# Minibinder substitutions against the flagellar chaperone FliS

A lone tryptophan lies among the helical leucines, isoleucines and alanines of this site on FliS, the flagellar secretion chaperone from Desulfurivibrio. The starting design is a 92-residue minibinder. All structures are models, and every gain, loss or tie in binding is computed rather than measured.

Target sequence: MYARNRVQAYRQSESAAVHPVKLIHMIYERVLTHLAYAEEAVVANDPLRRGENLSKAIALISELNAAVNPKDESEAAAFLRGLYGAIMVELPKVAINNDAEILRQAARYIAELKKVWEETAMQESGVLAEKKAAMQPSQEAKAKMTPVSVSI

Starting binder: NSKSSFYIQVVKALLIMLFGGDEESSEKIKNMSKEELKKFLAEPEDVEFEDNEELKAFFKKNFPSLSDERIDNLIKILFDDDYDSKVFKKSQ

Each round modifies the baseline, the best design so far. Substituted residues always belong to the binder.

Round 1. Leu41 to Met, Glu45 to Ile and Glu50 to Ile are predicted to impair binding severely. Leu41, in helix 3, rests on target Ala121 and Glu124, while the two loop glutamates make little or no contact. The variant has no reliable pose, so the cause is unclear.

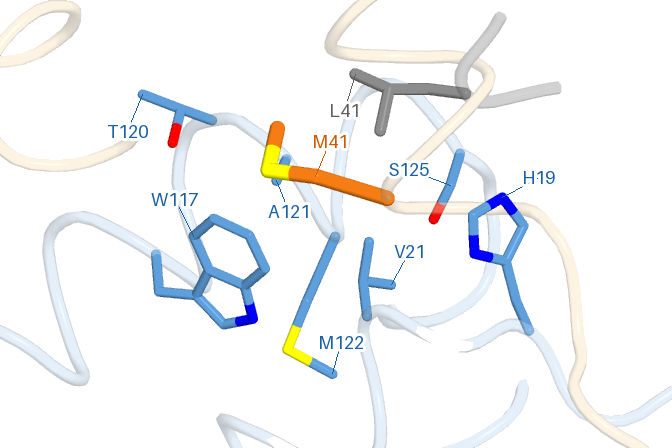
Leu41 to Met near target Thr120 and Ala121, overlaid on the baseline pose, with the old side chain gray, the new orange and target residues blue. Only one of the repeated predictions is pictured each time, with dashes for its possible hydrogen bonds; some don't hold up in repeat predictions, and the text doesn't count them.

Round 2. With Leu15 to Met, Glu23 to Asp and Leu41 to Val, the modelled interface deteriorates sharply. Met15 still touches the target's tryptophan, Trp117, but the shorter Asp23 loses the salt bridge to target Lys71, and Val41 trades target Glu124 for Val21. Reduced reach may be the problem.

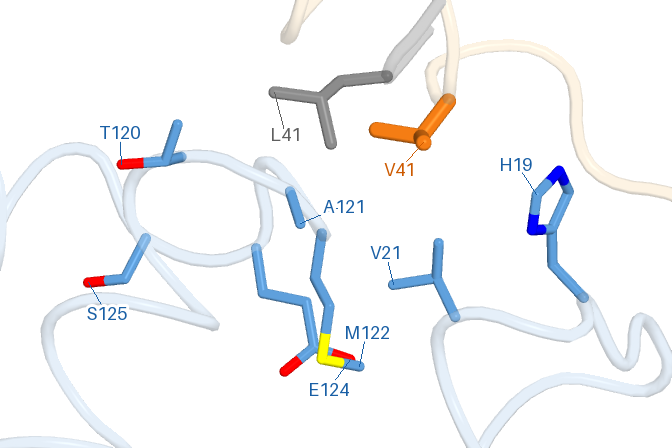
Leu41 to Val beside target Val21, Ala121 and Glu124.

Round 3. The variant carrying Glu23 to Gln, Leu74 to Arg and Ile77 to Phe scores far below the baseline. Neutral Gln23 lets go of target Lys71. In helix 5, Arg74 pairs with target Glu63 but gives up packing on Ile27, which Phe77 now touches in a shifted pose. The new salt bridge apparently does not compensate.

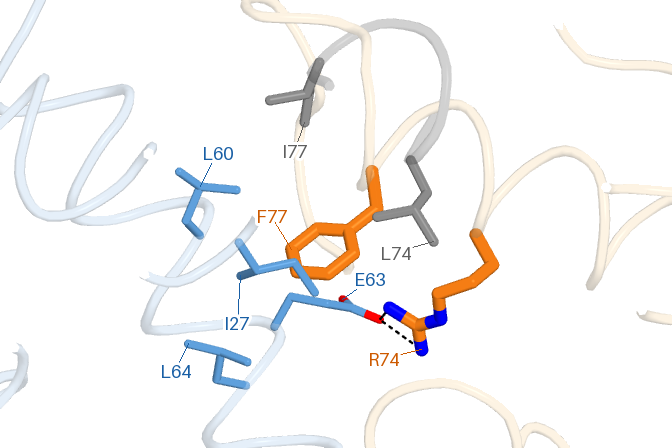
Ile77 to Phe and Leu74 to Arg near target Ile27, Leu60 and Glu63, with the old binder overlaid on the new pose.

Round 4. For Tyr7 to Ala, Val11 to Ile, Val47 to Gly and Asn73 to Lys, the predicted effect is strongly negative. The baseline has hydrogen bonds from Tyr7 to target Glu112 and from Asn73 to target Glu63, and Val11 sits against target Thr120. Glycine could also loosen the binder's strand, but no dependable pose is available to check.

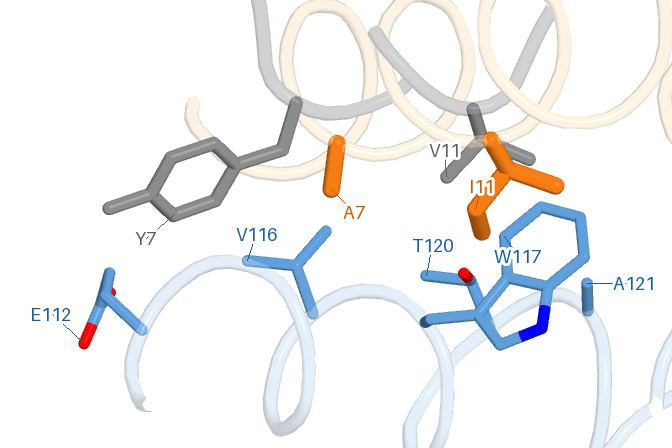
Val11 to Ile and Tyr7 to Ala near target Glu112, Val116 and Thr120, overlaid on the baseline pose.

Round 5. Leu18 to Trp, Pro44 to Trp and Asn62 to Val give a design much inferior by the score. Leu18, in helix 1, fits among target Val21, Ile24 and Trp117; its replacement keeps Ile24 but turns toward Leu23 and Ile27. Trp44 adds contacts around target Pro20, which Val62 leaves. The pose moves, perhaps to accommodate the large rings.

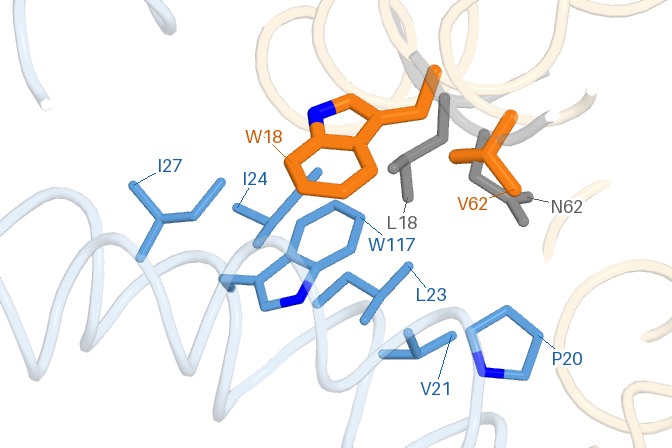
Leu18 to Trp and Asn62 to Val among target Pro20, Leu23, Ile24 and Trp117.

Round 6. Leu15 to Phe, Ile16 to Ala and Leu18 to Ile together score well below the baseline. Phe15 adds target Val21, but Ala16 hardly reaches target Asn69 and Asp72, and Ile18 loses target Trp117. The binder shifts, suggesting that shape matters along helix 1 as well as hydrophobicity.

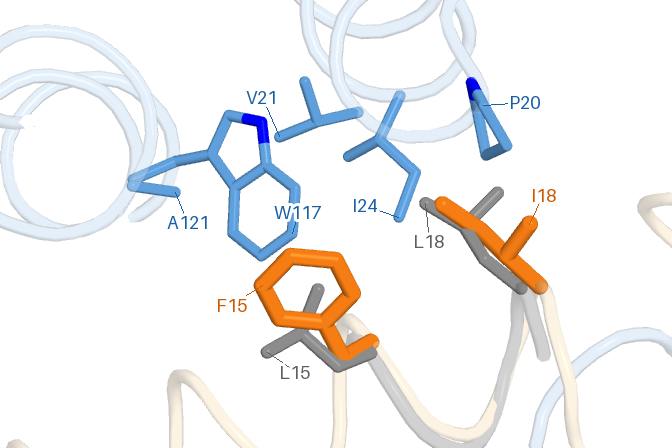
Leu18 to Ile and Leu15 to Phe near target Val21, Ile24 and Trp117.

Round 7. Gln9 to Tyr, Gly20 to His, Leu66 to Tyr and Asn73 to Tyr are predicted to impair binding greatly. In the baseline, the Gly20 backbone hydrogen-bonds to target Asn69, and Leu66 covers target Ala66 and Ala67. Rings may crowd these close approaches, though the variant's placement is too uncertain to tell.

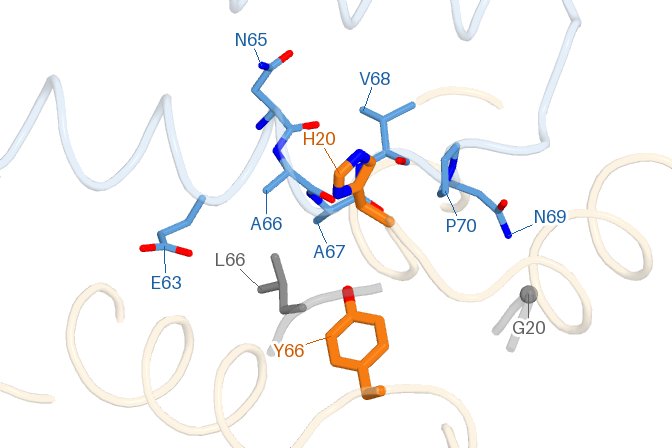
Leu66 to Tyr and Gly20 to His near target Ala66, Ala67 and Asn69, overlaid on the baseline pose.

Round 8. After Tyr7 to Ala, Pro44 to Ala and Arg70 to Lys, the modelled interface deteriorates badly. Arg70 both hydrogen-bonds to target Ser62 and forms a salt bridge with target Glu63. Lysine keeps the charge but lacks arginine's broad hydrogen-bonding group. With no credible pose, its share of the loss is unknown.

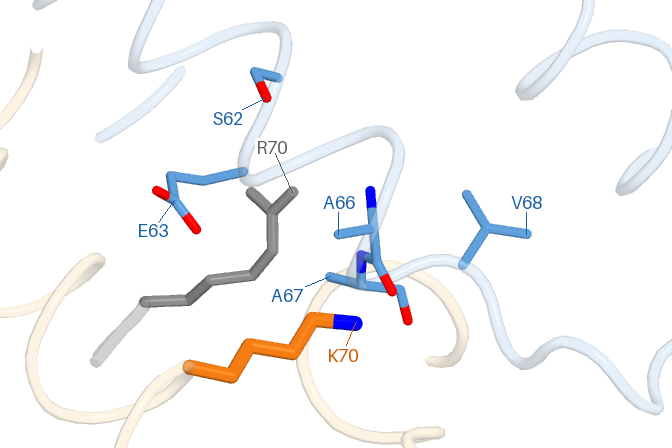
Arg70 to Lys near target Ser62 and Glu63, overlaid on the baseline pose.

Round 9. The predicted effect of Val11 to Leu, Glu48 to Pro and Phe79 to Tyr is heavily negative. Val11 and Phe79 originally lie against target Thr120 and Met26, respectively. Glu48 has no stable contact, but proline removes a backbone NH and may distort its strand. The model cannot place this variant with confidence.

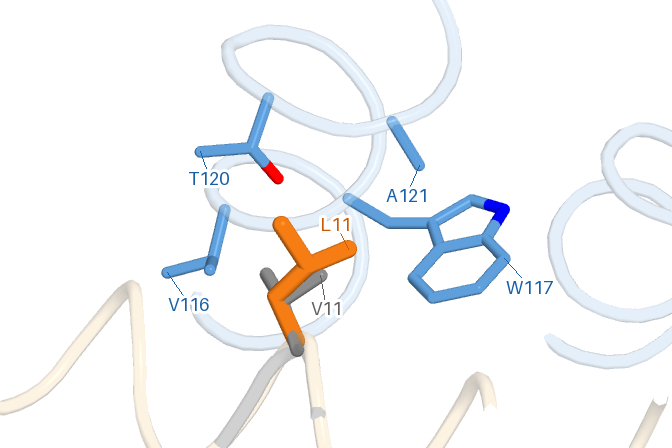
Val11 to Leu near target Val116, Trp117 and Thr120.

Round 10. Ala13 to Val, Leu14 to His and Ser26 to Ile are predicted to improve binding. His14 keeps leucine's contacts with target Ile24, Leu80 and Trp117, and adds packing and a hydrogen bond to target Tyr28. Val13 extends to target Leu80, and Ile26 meets target Lys71. A polar ring that fills the pocket and finds a partner plausibly helps, although its effect is not isolated. All three substitutions enter the baseline.

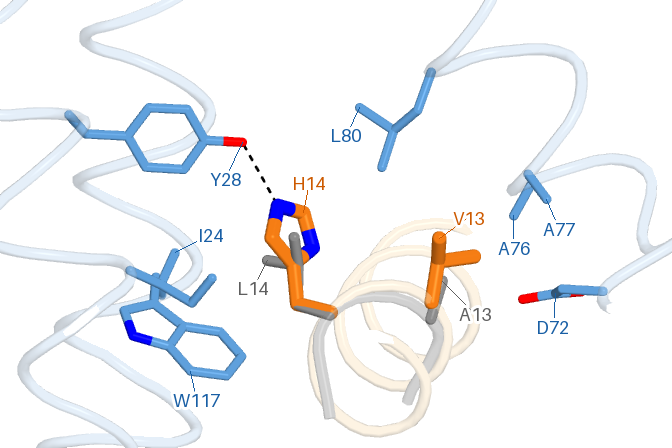
Leu14 to His and Ala13 to Val among target Tyr28, Leu80 and Trp117.

Round 11. Combining Val10 to Gln, Met17 to Val, Asn73 to Phe and Ser91 to Met is far inferior by the score. The shorter Val17 holds target Ala67 but loses Val68, and Phe73 cannot hydrogen-bond to target Glu63. As the pose shifts, binder His14 stops packing on target Tyr28. Gln10's added contacts with target Ala76 and Phe79 seem insufficient to offset this.

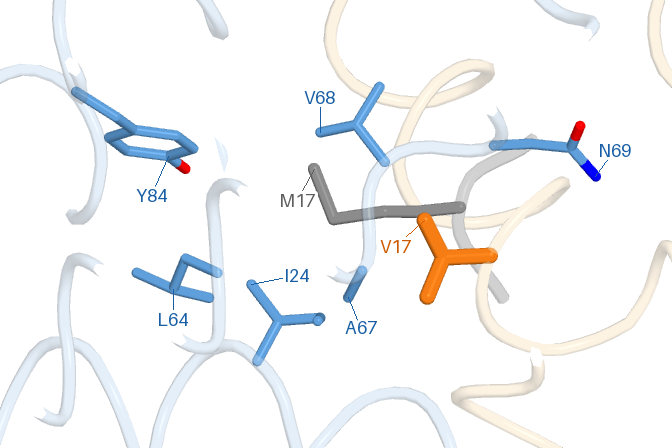
Met17 to Val beside target Ala67 and Val68.

Round 12. With Glu48 to Arg, Leu74 to Lys, Leu78 to Phe and Asp81 to Asn, the design scores far below the baseline. Lys74 abandons target Ile27 and Glu63, both now touched by Phe78, and Arg48 leaves target Ala17. Binder Leu15 and Leu18 both come off target Trp117. As in round 3, a positive charge at 74 seems a poor replacement for nonpolar packing.

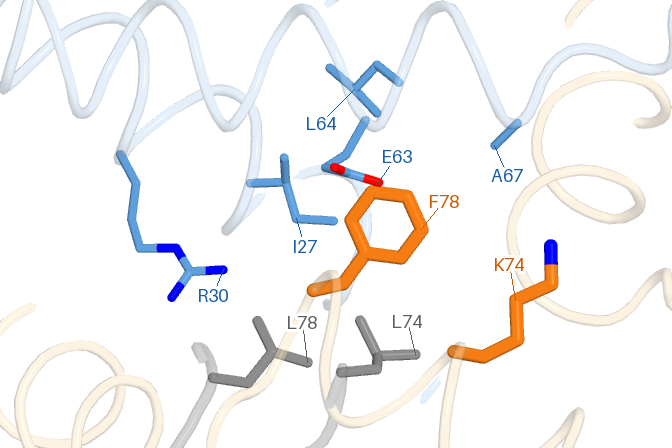
Leu78 to Phe and Leu74 to Lys near target Ile27 and Glu63, with the old binder overlaid on the new pose.

Round 13. With Tyr7 to Glu, Phe49 to Val, Glu50 to Lys and Ile77 to Gly, the modelled interface improves. Val49 gives up packing on target Val18 but pairs its backbone with target Ala16, suiting valine's preference for strands. Gly77 sheds most of isoleucine's contacts, perhaps letting helix 5 settle, and binder Asp81 gains a salt bridge to target Arg30. Lys50 only grazes the target. Glu7 stays on target Val116 but approaches the like-charged Glu112, which does not explain a gain. All four are carried forward.

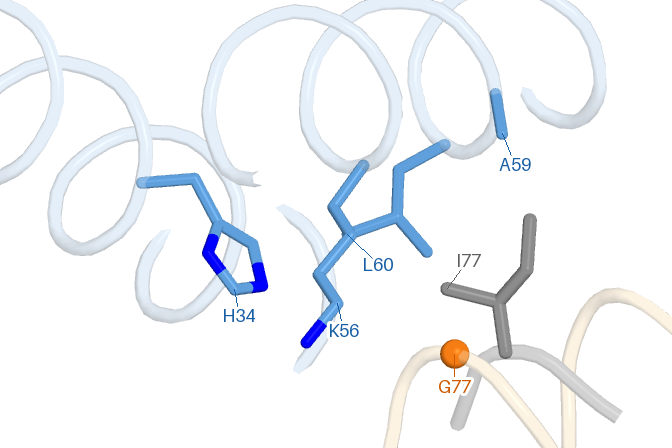
Ile77 to Gly near target Lys56, Ala59 and Leu60.

Round 14. Phe6 to Ile, Val13 to His and Ile75 to Tyr have a large negative predicted effect. Ile6 loses target Phe79, and His13 leaves target Ala76 and Ala77 for Val68, perhaps being too big to fit against the alanines. Position 75 stays out of contact. The shifted pose also breaks binder Glu23's salt bridge to target Lys71.

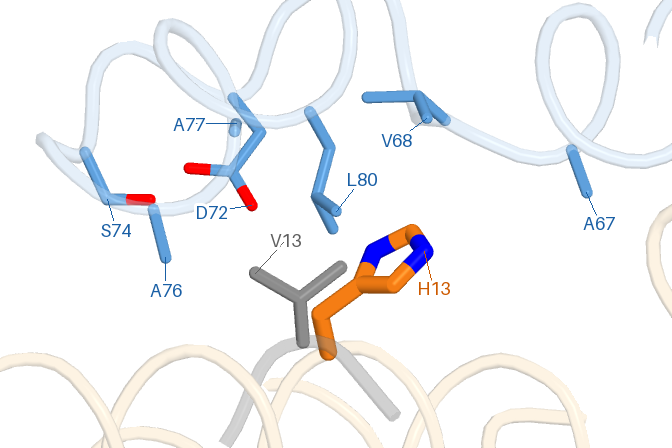
Val13 to His among target Val68, Ala76, Ala77 and Leu80.

Round 15. Val13 to Ala, Leu15 to Ala and Asp80 to Gly leave predicted binding about unchanged. Ala13 retains only target Ala76, Ala15 scarcely reaches target Trp117, and position 80 has no steady partner either way. The lost packing appears dispensable, or is offset by new helix 1 contacts in the shifted pose. The baseline stays.

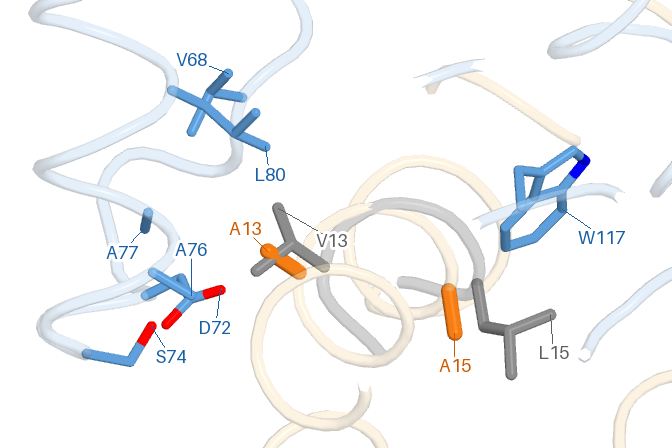
Val13 to Ala and Leu15 to Ala near target Ala76, Leu80 and Trp117.

Round 16. Ser65 to Phe, Ile75 to Trp and Gly77 to Leu score below the baseline. Phe65 moves from target Ala67 to Asn69 and Pro70, while Trp75 finds no partner. Leu77 restores packing on target Lys56 and Leu60, yet binder Asp81 loses its salt bridge to target Arg30. Bulk at 77 may hold helix 5 in a less favorable position.

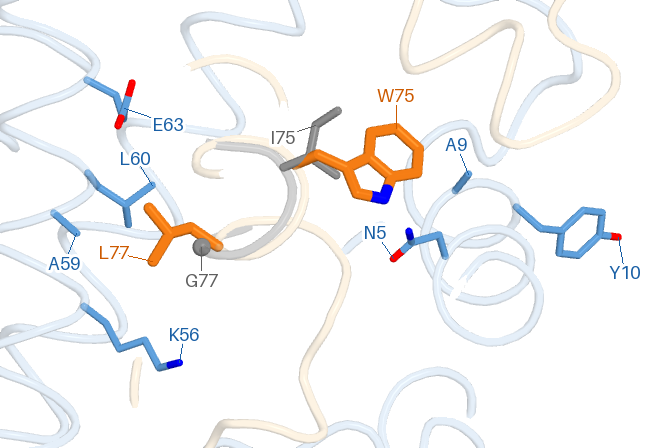
Gly77 to Leu and Ile75 to Trp, shown with target Lys56, Ala59 and Leu60.

The best design comes from round 13, includes the round 10 substitutions, and scores above the start with a confidently modelled interface.

Final binder: NSKSSFEIQVVKVHLIMLFGGDEESIEKIKNMSKEELKKFLAEPEDVEVKDNEELKAFFKKNFPSLSDERIDNLIKGLFDDDYDSKVFKKSQ

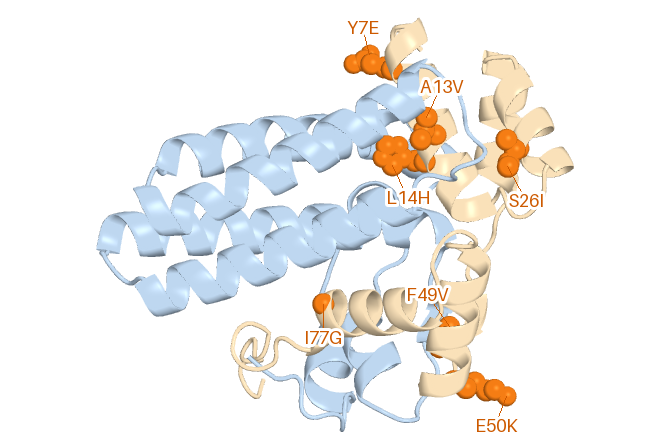
The final complex, with the target pale blue, the binder pale orange and side chains that differ from the start as orange spheres.

The predictions favor the following pattern, though grouped substitutions make each preference an inference. Helix 1 places His14 and Leu18 against target Ile24 and Trp117, with the histidine hydrogen-bonded to target Tyr28. It also uses an aromatic at 6, a small nonpolar residue at 13 and methionine's reach at 17, while position 15 tolerates alanine. Binder Phe58, Phe63, Leu74 and Leu78 cover the hydrophobic patch around target Leu23 and Ile27, and valines 47 and 49 pair through their backbones with the target's strand.

Around this core, the favored salt bridges join binder Glu23, Arg70 and Asp81 to target Lys71, Glu63 and Arg30, respectively. The models argue for avoiding rings at binder positions 13 and 20, reshaped side chains at 18, positive charge at 74, proline in the strand and bulk at 77.